# Fitting a nanobody to a charged helix and loop on an alpha/beta-hydrolase

How does a binder grip a surface that water already suits so well? The site on this alpha/beta-hydrolase from Sistotremastrum centres on the end of a helix and the loop that follows it, where acidic and basic side chains mingle with small nonpolar patches and exposed backbone. Covering polar groups strips away their water, so a binder has to offer suitable partners in return.

Target sequence: MTTTNKTLAGPIGNCCIQGFKHEGTPVGQKIHIGGMDTYISYPPNWSSDGPKKIIFAFPDVFGTFYVNNDLVLDHFAFLGFLVIAPDYFQGDSVTKYVVSEVGTDVVTKPGFDLNTWVAPHIKFAKQAVPIWIKAVRAEFDAPGTQWATIGYCFGAPFVLDLLAEDDAVVAGAFAHPAFLDEDHFRNIKKPLYMAVPDVDELYPAESRHITEEILTKKGHKYVSQIFGAVRHGFSTKANLAVPYERWVKEECARGFEGWLNQFFAT

Starting binder, a 117-residue nanobody (VHH): QLQLVESGGGLVQAGGSLRLSCTASGSTRLMGWFRQGPGKEREFVASIGYSGIITYYVDSVKGRFTISRDNAKNTLYLQMNSLKSEDTAVYYCAARPLDSTSNEFHWGKGTRVTVSS

Co-folded model of the target and the binder:
Amino acid sequence: MTTTNKTLAGPIGNCCIQGFKHEGTPVGQKIHIGGMDTYISYPPNWSSDGPKKIIFAFPDVFGTFYVNNDLVLDHFAFLGFLVIAPDYFQGDSVTKYVVSEVGTDVVTKPGFDLNTWVAPHIKFAKQAVPIWIKAVRAEFDAPGTQWATIGYCFGAPFVLDLLAEDDAVVAGAFAHPAFLDEDHFRNIKKPLYMAVPDVDELYPAESRHITEEILTKKGHKYVSQIFGAVRHGFSTKANLAVPYERWVKEECARGFEGWLNQFFAT
Amino acid sequence: QLQLVESGGGLVQAGGSLRLSCTASGSTRLMGWFRQGPGKEREFVASIGYSGIITYYVDSVKGRFTISRDNAKNTLYLQMNSLKSEDTAVYYCAARPLDSTSNEFHWGKGTRVTVSS
């Protein structure tokens, strides 16, 4: 008998860099903590005196300091969370190499190879993120502080690692994941919300079924939210001129909010 | 494992000042002071994050007490000014270890502060 640890969400591909650049002005700040530049977005009326709800956020391959991703994080900050996200690409996100951000027609700089680009970054992030989490916790911890986590594509493994290994994190969520295997789901101890497209080369229907079987057998608290007729990246790179795509992006964020609030104590 | 040793308690006249210290046996992320007055439950007084940027105080001590830390010495301080009889309590150092993902505090044995009128 062989125990398998099948890949359920594959490595990144062209779908991860397809989509639309959004307009807006992010309102968070850049800080340096735990060895990485970090985007931090404060909720309205933040003070050092009250209970705090803090989200570790793990961006897709465009990274933080990219308008789409930072605006999503600002949305969660507006809802009352302190949101903090590492630049685990160290200024070398795909934004340096992608020339066109209009739909499915991706143009990259000559010589750019996505699979070659990601390899050192996933290695670095796996080593650096635990150190970064420790540093963020050390700076922002307070007696009443509560922690949660969200992640997008490349960021999904770090969500599941926290749900498996971190006693203080209360719940987490990911959208359109990459780089997951069966053990990521077997090992989590905390509630998980998953938002995924109906068709995704990285995370196909068979993988969704295996995931749900693993979690159901564990008696795990989870939600599997499946959106039809959208692409990998729907939560961050939607075509906002298309009403359905806008609704899906917003509904994904609403689902994450409701999930995290269910597990934060009042 | 993590050990916390308080010092600096004593008898002080109302309106006076006192400085408490707490030395930790290892690195900590969150450190703080709690106190327990006679017949009361332990209550939060103040806390400080690793770099000292984020501090927290209960309303009754704001403006009178100042929390600080020296990470090179693994030492936490509480400067207590304009002391009142209501501040009479055993003061406990509390900390979360730097390496821990738990919200559980580790506690010192306490140091007594008595404010006489």

Residues are numbered sequentially along each chain, with no antibody scheme, and CDR1, CDR2 and CDR3 are the nanobody's variable loops. All structures and outcomes here are computed rather than measured, so read each change in binding as a prediction. Every mutant is made from and compared with the reference, the best design so far, which at first is the starting nanobody.

## 1. p.Arg29Ala

What happens when p.Arg29Ala trims a CDR1 arginine to a methyl group?

Result: The mutant is predicted to bind far worse. In the reference, the binder's Arg29 lies against Arg137 and Ala138 of the target helix and forms a salt bridge with target Asp141. Alanine has neither the reach nor the charge, and the mutant has no reliable pose. Relieving the close approach of two positive arginines apparently cannot repay that loss, so the edit is dropped.

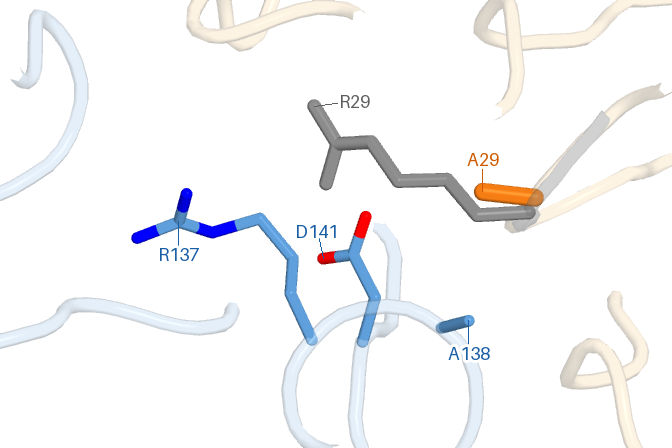
Close-up of p.Arg29Ala overlaid on the reference pose, with the old side chain gray, the new one orange and target Arg137, Ala138 and Asp141 blue. Dashes in these pictures mark polar contacts in a single prediction; a bond that most other predictions lack is treated as absent in the text.

## 2. p.Tyr50Phe

Does it matter if p.Tyr50Phe removes a hydroxyl from a CDR2 ring?

Result: Predicted binding is about the same. Both residues rest on target Ala138 and make a backbone-to-backbone hydrogen bond with it. Neither contact needs the hydroxyl, which may explain the tie. The reference keeps its tyrosine.

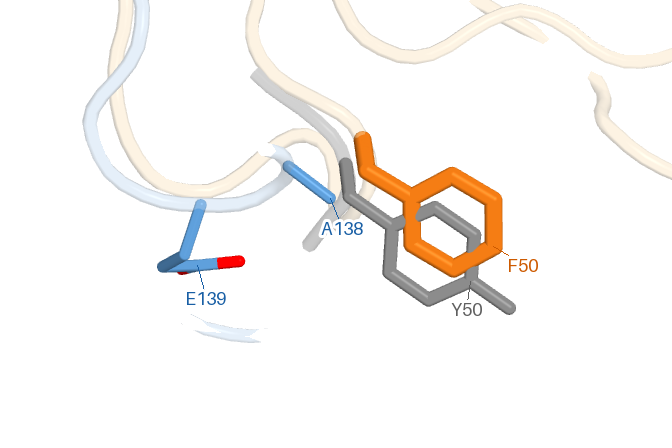
The p.Tyr50Phe edit beside target Ala138 and Glu139.

## 3. p.Arg29Lys

How does p.Arg29Lys fare, exchanging one positive side chain for another?

Result: Binding is predicted to be far worse, and Arg29 stays. Lysine could in principle pair with target Asp141, yet the mutant cannot be placed with confidence. Charge alone seems insufficient. Arginine's longer reach and flat guanidinium group may let it lie along the helix while also meeting the carboxylate.

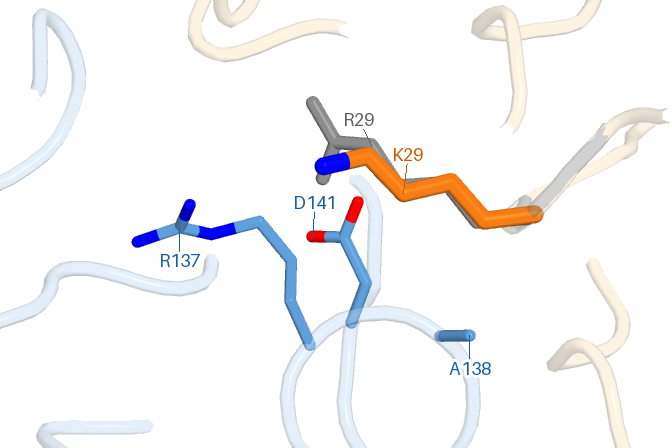
The p.Arg29Lys edit overlaid on the reference pose, with target Arg137, Ala138 and Asp141.

## 4. p.Ser51Arg, p.Asp99Lys and p.Thr101Arg

What follows from adding positive charge through p.Ser51Arg in CDR2 and p.Asp99Lys and p.Thr101Arg in CDR3?

Result: This combination is predicted to bind far worse and is set aside. In the reference, binder Ser51 hydrogen-bonds to target Glu139, and binder Asp99 forms a salt bridge with target Lys134. Binder Thr101 sits against the target's Asp166 and hydrogen-bonds to the backbone of its Asp167 and Ala168.

The mutant yields no trustworthy pose. Lys99 may repel the target lysine, and the arginines may crowd places that suit small polar residues, but the blame cannot be assigned to any one edit.

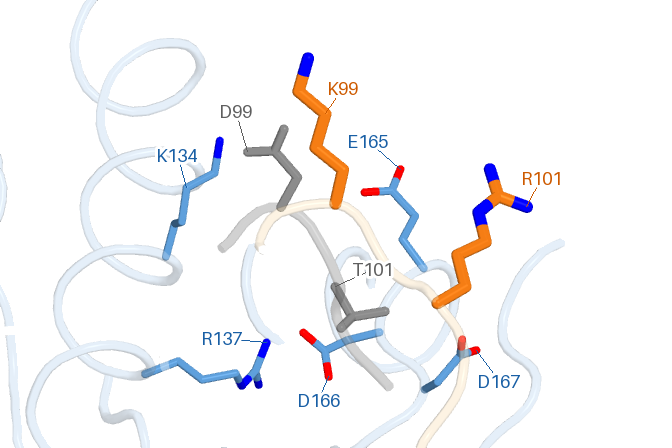
The p.Thr101Arg and p.Asp99Lys edits overlaid on the reference pose, with target Lys134, Arg137, Glu165, Asp166 and Asp167.

## 5. p.Tyr50Phe, p.Ile53Arg and p.Phe105Leu

What do p.Tyr50Phe and p.Ile53Arg in CDR2 do alongside p.Phe105Leu in CDR3?

Result: The mutant is predicted to bind better and becomes the reference, carrying all three edits forward. Binder Ile53 only grazes target Glu139, whereas Arg53 forms a salt bridge with it. Phe50 keeps the tyrosine's contacts with target Ala138, and Leu105 just brushes target Pro143, where the larger phenylalanine packs.

Elsewhere, binder Lys62 loses its salt bridge to target Asp49, and binder Thr101 loses its hydrogen bond to the backbone of target Asp167. Giving the glutamate a positive partner is a plausible source of the gain, although no mutant tests Arg53 alone.

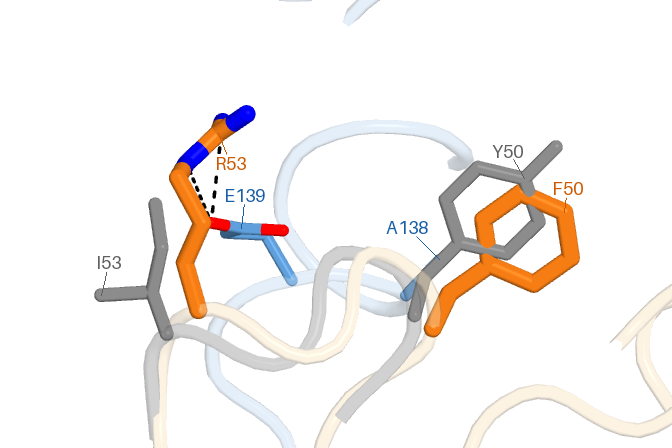
The p.Tyr50Phe and p.Ile53Arg edits with target Ala138 and Glu139.

## 6. p.Arg29Gln

What is the effect of a neutral amide in CDR1, introduced by p.Arg29Gln?

Result: Far worse binding is predicted, so the reference stands. Glutamine can donate hydrogen bonds, but it is shorter than arginine and cannot reproduce the salt bridge to target Asp141. No dependable pose emerges, and polarity alone appears to be a poor substitute.

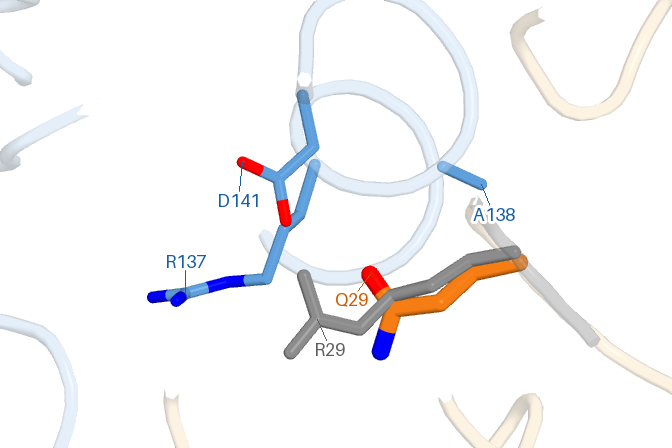
The p.Arg29Gln edit near target Arg137, Ala138 and Asp141.

## 7. p.Arg29His

How does the imidazole ring of p.Arg29His compare with arginine?

Result: This mutant is predicted to bind worse and is not kept. Its placement on the target is uncertain. Histidine is flat like arginine's tip, but short and mostly uncharged at neutral pH, so it probably cannot both cover the helix and pair with target Asp141.

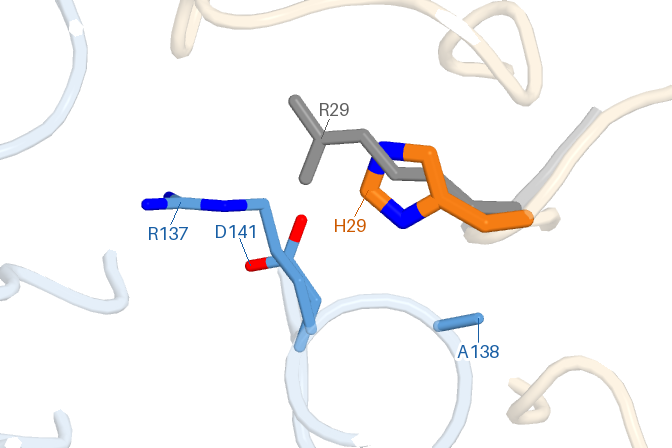
The p.Arg29His edit with target Arg137, Ala138 and Asp141.

## 8. p.Ser51Phe

What happens when p.Ser51Phe puts an aromatic ring in place of a small CDR2 residue?

Result: The prediction is for worse binding, and Ser51 remains. Its hydroxyl hydrogen-bonds to target Glu139, which a phenylalanine side chain cannot do. The ring might also crowd the helix or shield the carboxylate from water, though the pose is too uncertain to tell.

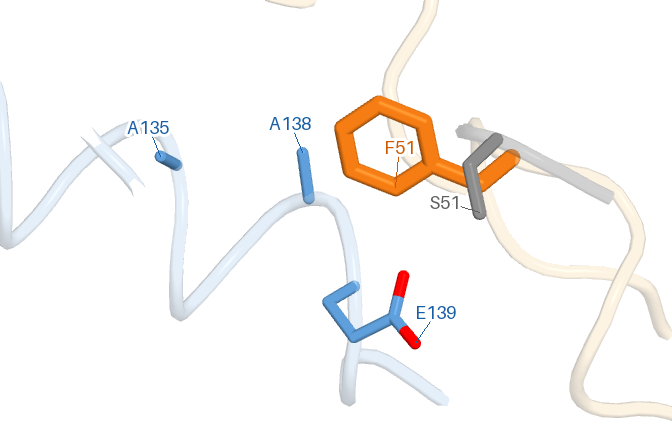
The p.Ser51Phe edit beside target Ala135, Ala138 and Glu139.

## 9. p.Arg29Lys, p.Leu30Met and p.Phe50Tyr

How do three conservative edits, p.Arg29Lys, p.Leu30Met and p.Phe50Tyr, behave together?

Result: The triple mutant is predicted to bind far worse, leaving the reference unchanged. In the reference, binder Leu30 nestles against target Asp141, Ala142 and Pro143, just beyond the helix contacts of binder Arg29 and Phe50. No reliable pose shows what replaces these contacts. Lys29 is the leading suspect given mutant 3, but the other edits cannot be judged from this combination.

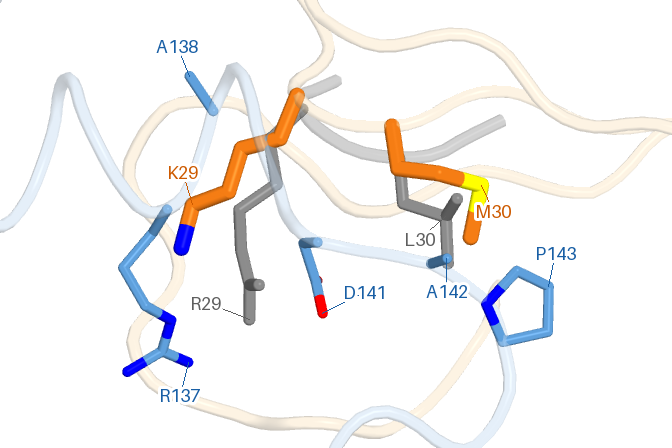
The p.Leu30Met and p.Arg29Lys edits with target Arg137, Ala138, Asp141, Ala142 and Pro143.

## 10. p.Arg29Lys, p.Phe50Trp and p.Ile54Thr

What if p.Arg29Lys comes with p.Phe50Trp and p.Ile54Thr in CDR2?

Result: Predicted binding is far worse, and none of the edits is retained. Binder Ile54 leans on target Glu139 and Phe140 in the reference, and threonine would offer them less nonpolar surface. Tryptophan adds bulk near target Ala138. The mutant has no convincing pose, and losing Arg29 could account for the decline by itself.

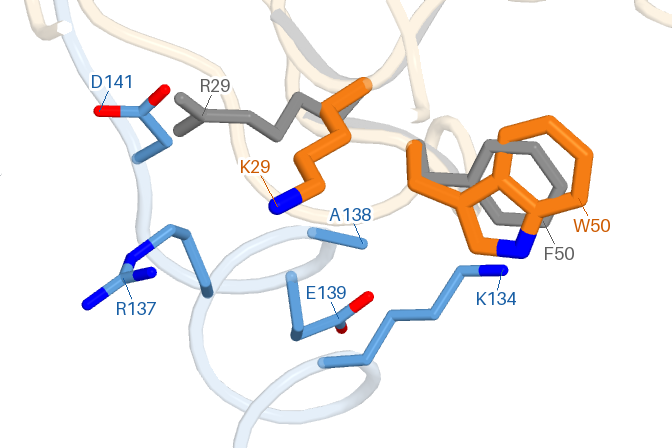
The p.Arg29Lys and p.Phe50Trp edits overlaid on the reference pose, with target Lys134, Arg137, Ala138, Glu139 and Asp141.

## 11. p.Leu30Gly

What does removing a CDR1 side chain with p.Leu30Gly do?

Result: The glycine mutant is predicted to bind far worse, so Leu30 stays. Leucine covers the target loop from Asp141 to Pro143, and without it no clear pose is found. Glycine probably leaves a gap there and may also loosen the backbone that positions the binder's neighbouring Arg29.

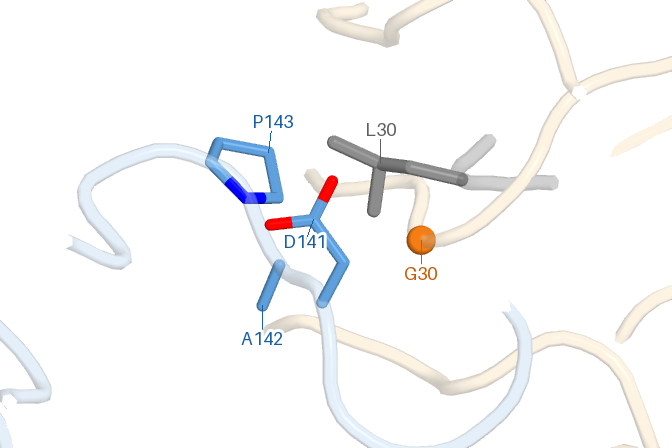
The p.Leu30Gly edit facing target Asp141, Ala142 and Pro143.

## 12. p.Arg96Tyr

How does the nanobody respond when p.Arg96Tyr trades a CDR3 charge for a ring?

Result: It is predicted to bind far worse, and the edit is discarded. Binder Arg96 packs against target Asp141 and Pro143, forms a salt bridge with that aspartate, and hydrogen-bonds to the backbone of target Ala142 and Pro143. The mutant's pose is unresolved, but a neutral ring with one hydroxyl seems unable to replace this network.

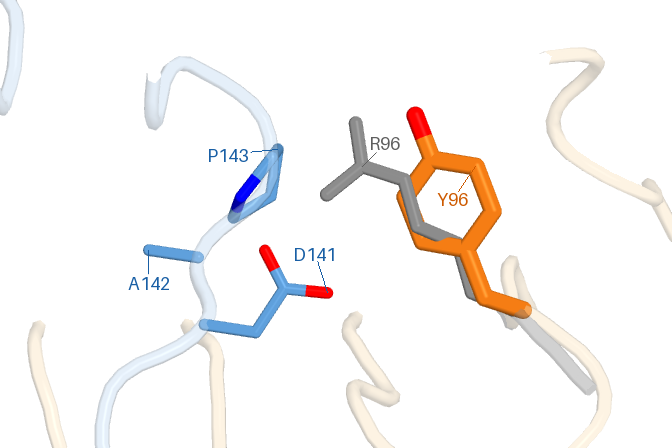
The p.Arg96Tyr edit overlaid on the reference pose, with target Asp141, Ala142 and Pro143.

## 13. p.Phe50Trp

What does p.Phe50Trp do on its own?

Result: Binding is predicted to be worse, and the reference holds. Binder Phe50 meets target Ala138 through both packing and a backbone hydrogen bond. The larger indole may push the backbones apart, although there is no firm pose to confirm this.

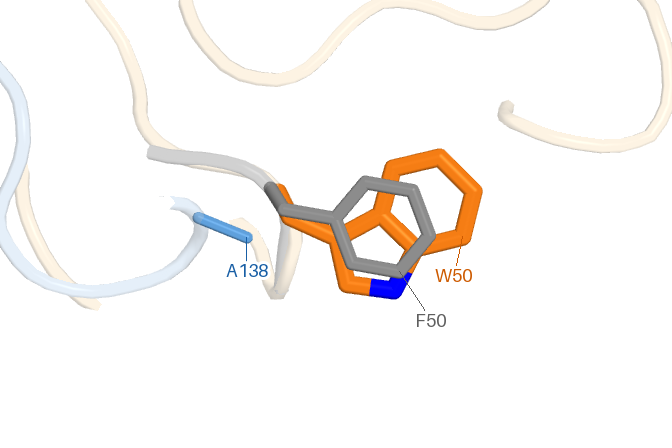
The p.Phe50Trp edit next to target Ala138.

## 14. p.Phe50Tyr

Does it matter if p.Phe50Tyr returns the hydroxyl to this ring?

Result: The mutant is predicted to bind far better and becomes the reference. The local contacts do not explain why, since Tyr50 keeps the same packing and backbone hydrogen bond with target Ala138. Elsewhere, binder Phe44 gains contact with target Asp49, and binder Asn103 gains a hydrogen bond to the backbone of target Thr145, perhaps through a small shift in how the nanobody sits.

The two rings tie in mutant 2, so the hydroxyl's value seems to depend on the surrounding sequence, which now includes Arg53 and Leu105.

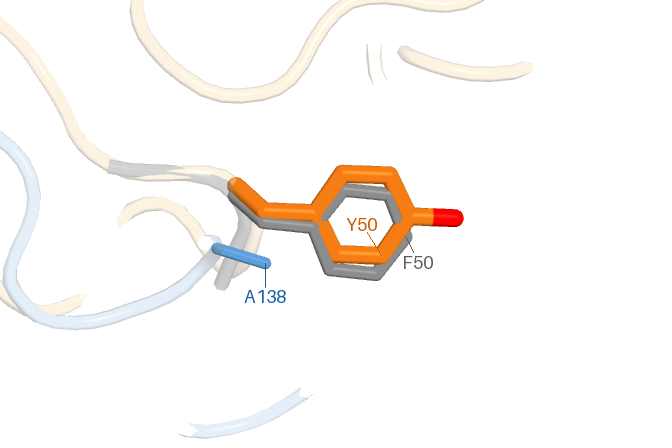
The p.Phe50Tyr edit next to target Ala138.

## What this target wants from a binder

The best design overall is mutant 14. It differs from the start only by p.Ile53Arg and p.Phe105Leu and is predicted to bind far better than the starting nanobody.

Final sequence: QLQLVESGGGLVQAGGSLRLSCTASGSTRLMGWFRQGPGKEREFVASIGYSGRITYYVDSVKGRFTISRDNAKNTLYLQMNSLKSEDTAVYYCAARPLDSTSNELHWGKGTRVTVSS

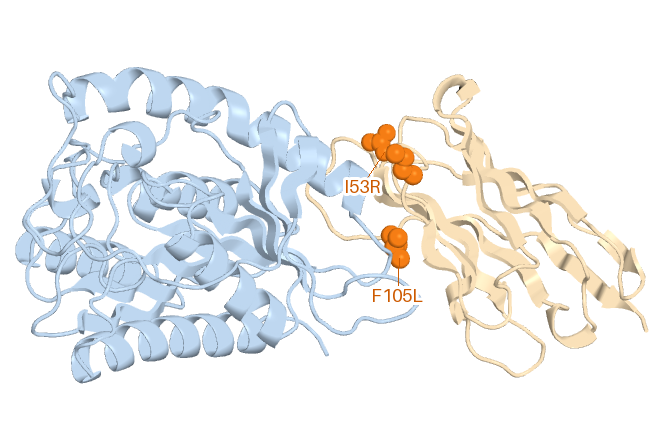
The whole final complex, with the target pale blue, the binder pale orange and the side chains that differ from the start as orange spheres.

The predictions favor arginines at binder positions 29 and 96, both paired with target Asp141, and a nonpolar side chain such as Leu30 against the adjoining target loop. Along the helix, they favor binder Tyr50 on target Ala138, with a small hydrogen-bonding Ser51 and a positive Arg53 at target Glu139. The evidence for Arg53 is shared with Leu105.

Around this core, the modelled binder keeps Ile54 on target Phe140, Asp99 opposite target Lys134, and Thr101 along the target backbone at Asp167 and Ala168, though none of these is tested alone. Its unedited Phe34, Phe44 and Ser47 surround target Pro143, while its Tyr56 covers the target loop from Ser48 to Pro51.

The predictions argue against replacing the binder's Arg29, even with lysine, and against glycine at 30, tryptophan at 50, phenylalanine at 51 or tyrosine at 96. They also disfavor making positions 51, 99 and 101 positive together. Charge appears to help where the side chain has the shape and reach to meet an opposite partner.